The starting design is an 82-residue minibinder that lays two helices against a bacterial Crp/Fnr family transcriptional regulator.

Target sequence: MFQIATYENYPDGTVIFTEGSHGDWIYVVDEGSVEIFRTVNGKEIVVALMKEGEIFGEVAYITKGERTASARTVGDTVVGIIDRNFFDQEYNQLSDNFRMVLKTMASRLRAATDSLVKYQAGGDS

Starting design: QKKRLSARMLLFLFRIAKSWFSQFSFHLSNLPSASSNYSDDDDYNKIYEDATSLFDAIFKAFTAATFAAFSDDDDDDDDDDD

The predicted pose of the binder on its target:
């Protein structure tokens, strides 16, 4: 596993990042849980629950884009932030094809999430 | 074409695949029963296609990581000095 730059302790209900915001840090859940959610028409729609050992925040890094969803702790939670020094170096040494596969994965996740939130938010049509 | 993945990059990619599989399972749990025929529901079909696409992406990432690890078994350029 890549080194963790720092661990952050968050109480229950802490928003770590918000959809549409600037940032590309990659997190690992060390203890507790983090829910990933979207806000559509004033409603919060949970689209994933990240448990201990799972990674989140990687989509913005891979796509070089904004956060596509919000992240909030469920219960008292500890997250590790992946140290960028060696990680960026190794990521940028991946082949173009491999990074394309990763970007395709990220795009397909976004598409699946958009479809889910549209269905849950506006299933009246 | 020789591709090398460090062990830590391979583990990172595997953790991404696991995270995306968890999200795939979550998307499936939010669909109507998988045994139901919803072929006329464009929104349902879109969700199903996107979830299937996500599963395909996870499979490709795992295959690519395995291929890169296997490709690290280059022929060593042992000096064949005479």
């Amino acid at each position: 596993m890549f080194q963790i730059a720092t661990y952050e302790n968050y109480p229950d209900g802490t928003v770590i990042f918000t959809e549409g915001s600037h940032g590309d840090w990659i997190y690992v859940v060390d203890e507790g849980s983090v829910e990933i959610f979207r806000t559509v028409n004033g409603k919060e729609i949970v689209v994933a629950l990240m448990k201990e050992g799972e990674i989140f925040g990687e989509v913005a890094y891979i796509t070089k884009g904004e956060r596509t969803a919000s992240a909030r702790t469920v219960g008292d939670t500890v997250v590790g932030i992946i140290d960028r020094n060696f990680f960026d170096q190794e990521y940028n040494q991946l082949s173009d094809n491999f990074r394309m596969v990763l970007k395709t994965m990220a795009s397909r996740l976004r598409a699946a999430t958009d479809s889910l939130v549209k269905y849950q938010a506006g299933g009246d049509s | 074409q020789k591709k090398r993945l460090s062990a830590r990059m391979l583990l990172f990619l595997f953790r991404i695949a696991k995270s995306w599989f968890s999200q795939f399972s979550f998307h499936l749990s939010n669909l109507p029963s998988a045994s139901s025929n919803y072929s006329d529901d464009d929104d349902y079909n879109k969700i199903y296609e996107d979830a299937t696409s996500l599963f395909d992406a996870i499979f490709k990432a795992f295959t690519a990581a395995t291929f890169a690890a296997f490709s690290d078994d280059d022929d060593d350029d042992d000096d064949d000095d005479d």

The binder's first helix crosses both strands and helices of the target, while its second follows the target helix running from F98 to Y119. All structures here are predictions, and every binding outcome is computed from them rather than measured. Each mutant is built on, and compared with, the best design so far, called the incumbent.

## Positions 16 and 54

Binder I16 rests against target E58, and binder L54 against target L109. What do I16->V and L54->I do?

Predicted affinity is about the same, so the starting design stays. Valine still meets target E58, and isoleucine touches target R108 as well as L109. Both sites seem to tolerate a similar aliphatic side chain.

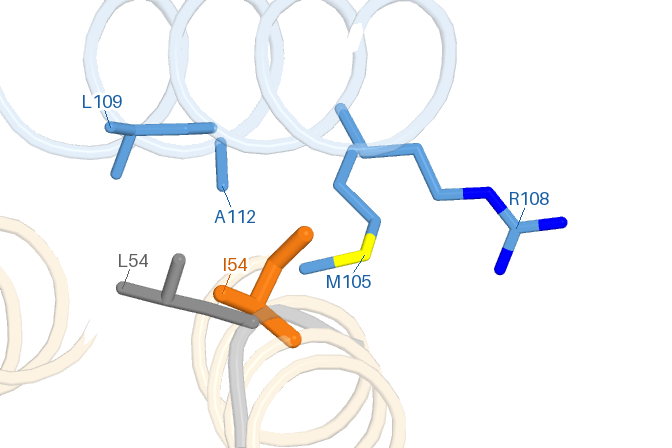
L54->I beside target R108 and L109, with the old side chain gray, the new one orange and target residues blue. Each close-up shows one of several predicted models, with close polar atoms joined by dashes; some don't hold up in repeat predictions, and the text doesn't count them.

## Positions 20 and 50

Binder W20 hydrogen-bonds to target E58 and lies against M105, A106 and L109; binder D50 hydrogen-bonds to target S115 and touches A111 and A112. How do W20->F and D50->A fare?

The mutant is predicted to bind worse and is dropped. It cannot be placed reliably on the target. Neither new side chain can make the old hydrogen bonds, and either loss could matter.

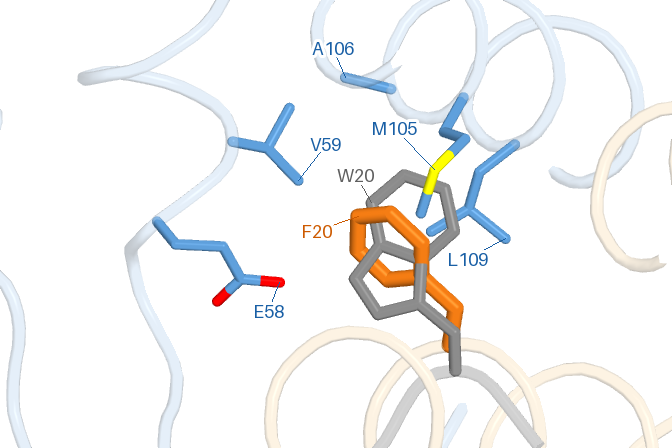
W20->F near target E58, M105 and L109.

## Positions 56 and 57

Binder D56 forms a salt bridge with target R108, and binder A57 touches target M105. What follows from D56->E and A57->S?

Predicted binding is essentially unchanged, and neither is kept. Glutamate finds no lasting partner, while serine hydrogen-bonds to target R108, so one polar contact may offset the other.

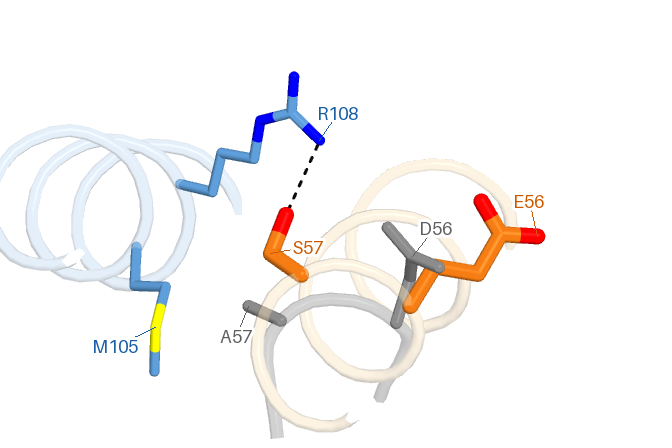
D56->E and A57->S beside target M105 and R108.

## Positions 26 and 51

Binder F26 covers target strand residues V46, V47 and A48, while binder A51 grazes target A112. What happens with F26->Y and A51->L?

Predicted affinity increases, making this the incumbent. Both positions keep their contacts, so the local picture does not explain the gain. Farther away, binder D41 and Y44 now engage target Y119, perhaps through a small shift in seating.

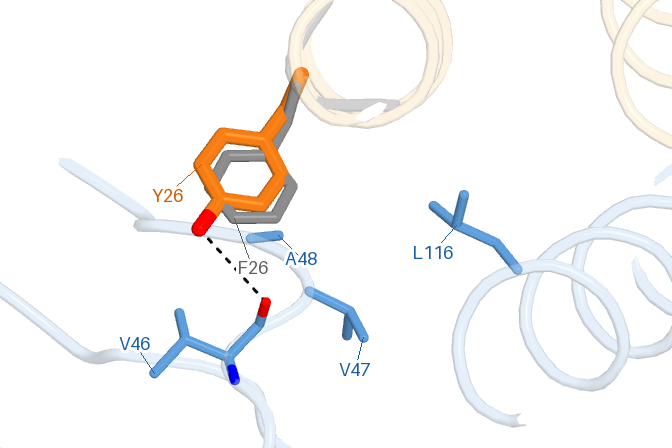
F26->Y over target V46, V47 and A48.

## Positions 5 and 16

Binder L5 brushes target L94, and binder I16 meets target E58. What is the effect of L5->A with I16->V?

The mutant ties in silico with the incumbent, which stays. Alanine still skims target L94, and valine touches target I55 and E58, again appearing an adequate stand-in for isoleucine.

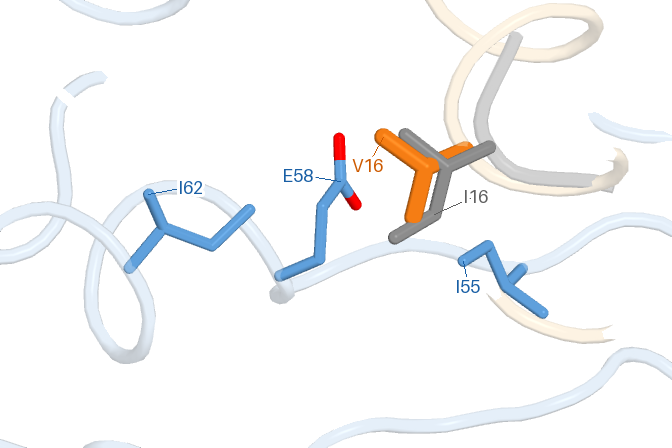
I16->V near target I55, E58 and I62.

## Positions 23 and 24

Binder Q23 sits against target A48, and binder F24 against target L109. How does the design respond to Q23->E and F24->Y?

The pair is computed to be unfavorable and is discarded. Its placement is uncertain, but bringing a charge and a hydroxyl to nonpolar neighbors may carry a cost in shedding water.

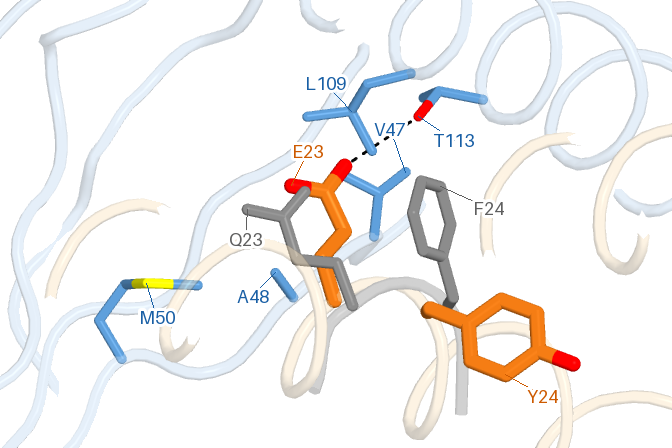
Q23->E and F24->Y near target A48, M50 and L109.

## Positions 11 and 16

Binder L11 only just reaches target M1, and binder I16 adjoins target E58. What comes of L11->I and I16->R?

Predicted affinity decreases, and the incumbent holds. No dependable binding mode emerges. Although arginine could in principle pair with target E58, it may be too long or polar for a site that accepts isoleucine and valine.

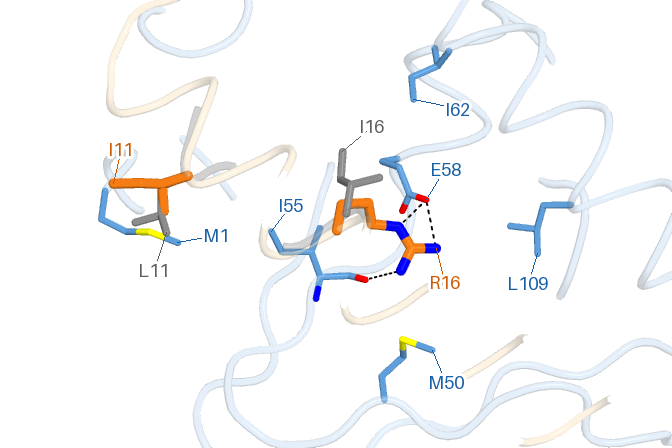
L11->I and I16->R with target M1, I55 and E58.

## Positions 54 and 62

Binder L54 now contacts target M105, R108 and L109, and binder F62 contacts target L102. Where do L54->I and F62->Y lead?

This mutant underperforms in silico and is set aside, its contacts unresolved. L54->I was tolerated in an earlier pairing, so suspicion falls on the tyrosine hydroxyl near a nonpolar leucine, though that substitution is not tested alone.

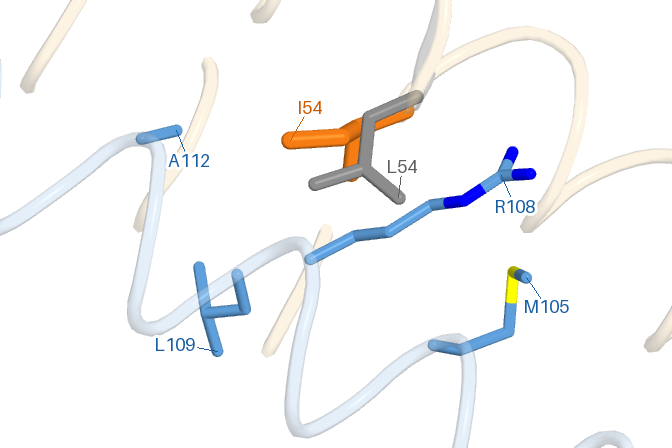
L54->I among target M105, R108 and L109.

## Positions 6 and 12

Binder S6 hydrogen-bonds to target E90, and binder F12 nestles among target F2, I26, I55, I82 and F87. What about S6->N with F12->L?

The result is predicted to bind more weakly and is not kept. Its position is poorly defined. Leucine may underfill the hydrophobic pocket, or asparagine may disturb the hydrogen bond.

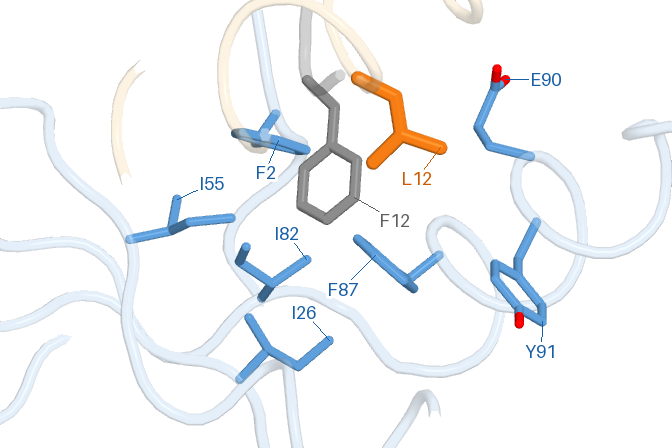
F12->L among target F2, I26, I55, I82 and F87.

## Positions 12 and 53

Binder F12 occupies that same pocket, and binder S53 hydrogen-bonds to target R108. How do F12->Y and S53->T compare?

They are computed to be unfavorable, and both are dropped. With no trustworthy complex to inspect, a plausible cause is a hydroxyl buried among hydrophobic residues, though threonine also suits helices poorly.

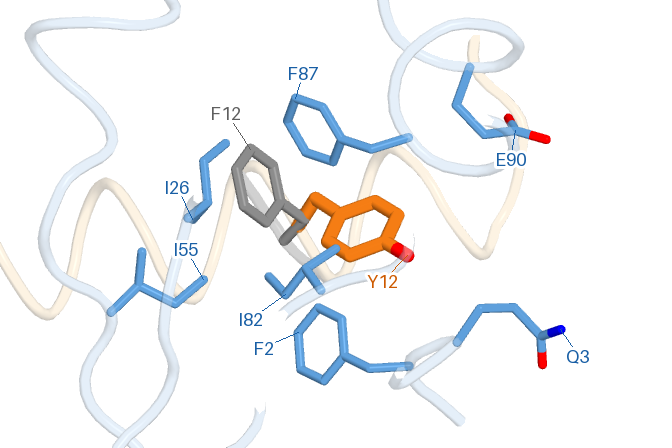
F12->Y among target F2, I26, I55 and F87.

## Positions 20 and 53

Binder W20 hydrogen-bonds to target E58 and touches I62, M105, A106 and L109; binder S53 hydrogen-bonds to target R108. What results from W20->F and S53->D?

The mutant is predicted to bind more tightly and becomes the incumbent. Phenylalanine lies against target E58, M105, A106 and L109, so the indole hydrogen bond appears dispensable. Aspartate rests against target R108, where opposite charges may help. The earlier setback with W20->F may therefore reflect D50->A, although the backgrounds differ.

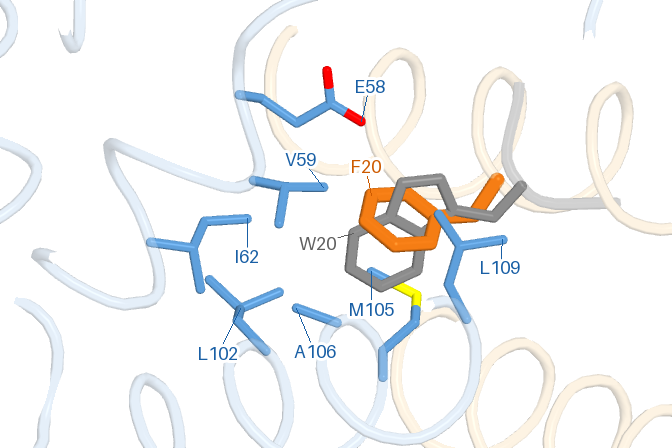
W20->F surrounded by target E58, M105, A106 and L109.

## Positions 19 and 57

Binder S19 hydrogen-bonds to the backbone of target I55, and binder A57 touches target M105 and R108. What do S19->W and A57->N bring?

Predicted affinity decreases sharply, leaving the incumbent in place. The mutant has no well-defined seat. Both substitutions enlarge small residues close to the target, which suggests crowding, and serine's hydroxyl is lost too.

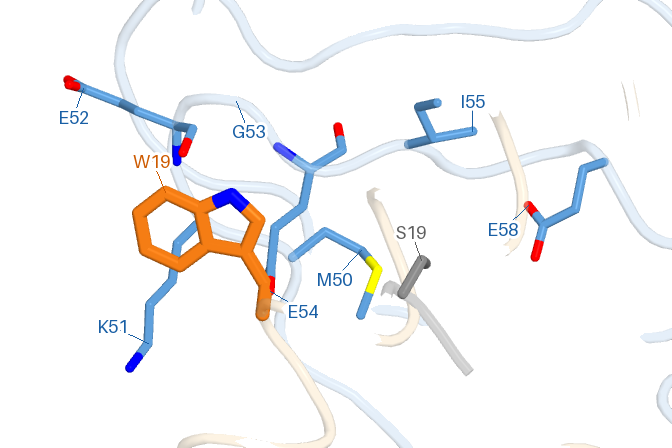
S19->W near target E54, I55 and E58, with the mutant overlaid on the incumbent's pose.

## Positions 5 and 11

Binder L5 now leans on target L94, while binder L11 has no consistent target contact. How do L5->M and L11->V turn out?

The pair outperforms the incumbent in silico and is carried forward. Methionine reaches target F98 as well as L94, while valine remains without a steady partner. Binder M9 also regains target L94. The longer, flexible side chain may cover this hydrophobic patch more fully, but the substitutions' effects cannot be separated.

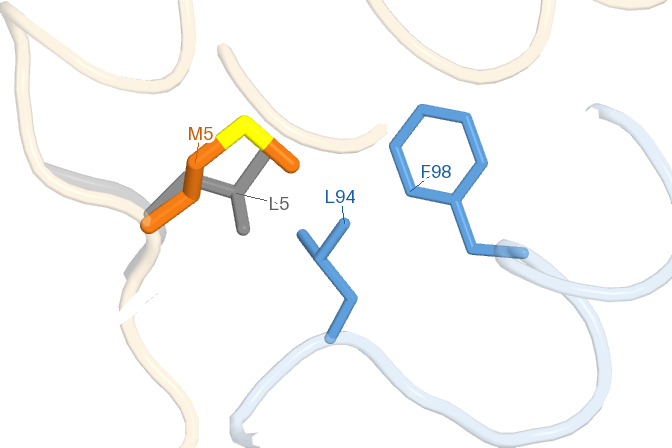
L5->M beside target L94 and F98.

## Positions 12 and 19

Binder F12 fills the pocket around target F87, and binder S19 bonds to the backbone of target I55. What if F12->Y and S19->W are combined?

The mutant is predicted to bind far worse and is rejected. No reliable arrangement is found. Each substitution has already appeared in an unfavorable pair, consistent with a pocket that resists a hydroxyl and a strand edge with little room.

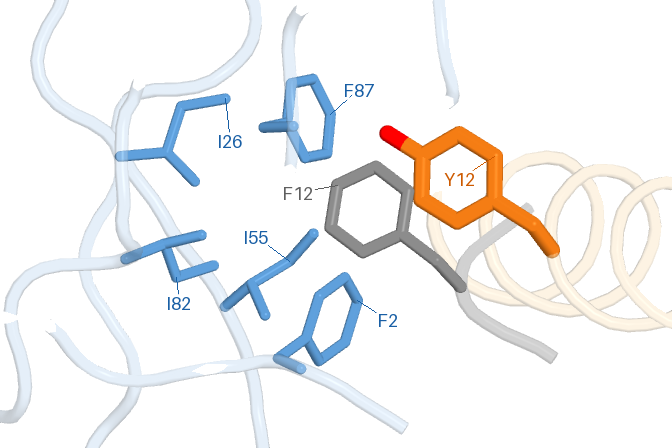
F12->Y with target F2, I26, I55, I82 and F87.

## Positions 23 and 54

Binder Q23 touches target A48, M50 and L109, and binder L54 touches target R108 and L109. What is the effect of Q23->N and L54->Y?

They are computed to be strongly unfavorable, and neither is retained. The shorter asparagine keeps only target L109, while tyrosine adds target A112. Lost reach toward the strand, an oversized ring against the helix, or both could be responsible.

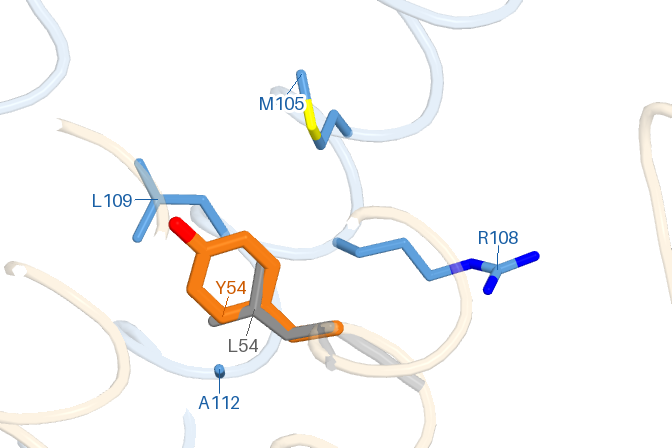
L54->Y beside target R108, L109 and A112.

## Positions 27 and 61

Binder H27 hydrogen-bonds to target T113 and the V47 backbone, and touches A112 and L116; binder A61 meets target M105. How do H27->Q and A61->L fare?

This mutant is predicted to bind better and takes over as incumbent. Glutamine keeps the bond to target T113 and the contact with L116, while leucine spans target F98, V101 and M105. Fuller hydrophobic coverage is a likely reason, though glutamine may contribute.

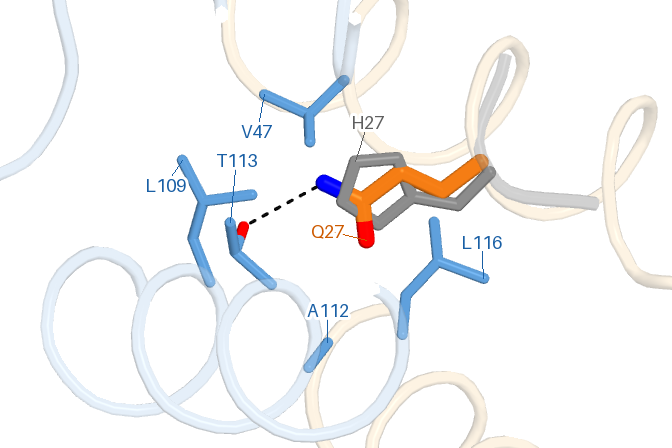
H27->Q near target V47, T113 and L116.

## Positions 23 and 50

Binder Q23 contacts target A48, M50 and L109; binder D50 touches target A111 and A112 and hydrogen-bonds to S115. What follows from Q23->V and D50->F?

Predicted affinity decreases, so the incumbent stands. Valine keeps glutamine's neighbors, and phenylalanine touches target A111, A112 and S115 without the hydrogen bond. That loss, shared with D50->A, may explain the decline.

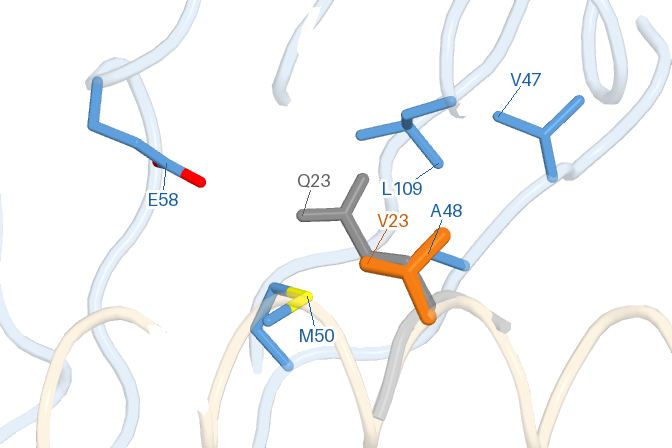
Q23->V beside target A48, M50 and L109.

## The resulting design

The best design carries L5->M, L11->V, W20->F, F26->Y, H27->Q, A51->L, S53->D and A61->L, and is predicted to bind far more tightly than the start, with a confidently modelled interface.

Final sequence: QKKRMSARMLVFLFRIAKSFFSQFSYQLSNLPSASSNYSDDDDYNKIYEDLTDLFDAIFKLFTAATFAAFSDDDDDDDDDDD

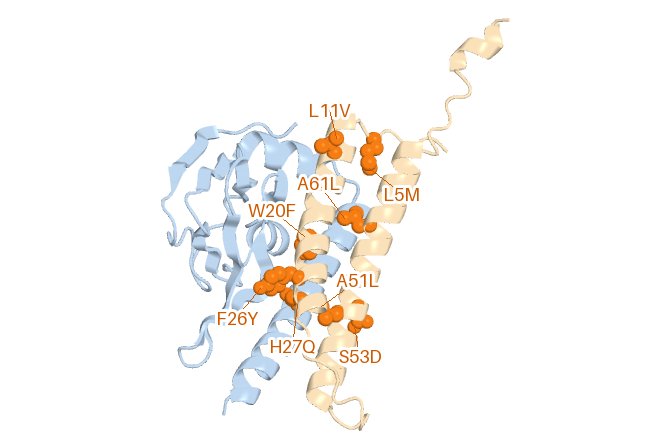
The final complex, with the target pale blue, the binder pale orange and substituted side chains as orange spheres.

The predictions favor a hydrophobic core: binder F12 against target F2, F87 and Y91, binder F20 against target M105 and L109, and binder M5 and L61 around target F98. An aromatic ring at binder position 26 covers the target strand from V46 to L49, and medium aliphatic residues suit binder positions 16 and 54.

Around this core they favor matched polar groups: a small binder S19 at the target I55 backbone, binder Q23 reaching target A48 and M50, binder Q27 at target T113, binder D50 at target S115, and acidic binder residues 53 and 56 beside target R108.

Because the substitutions come in pairs, individual blame is tentative. Still, the predictions argue against replacing binder F12, Q23 or D50, putting arginine at 16, adding bulk at 19 or 54, or adding hydroxyls to the rings at 24 and 62.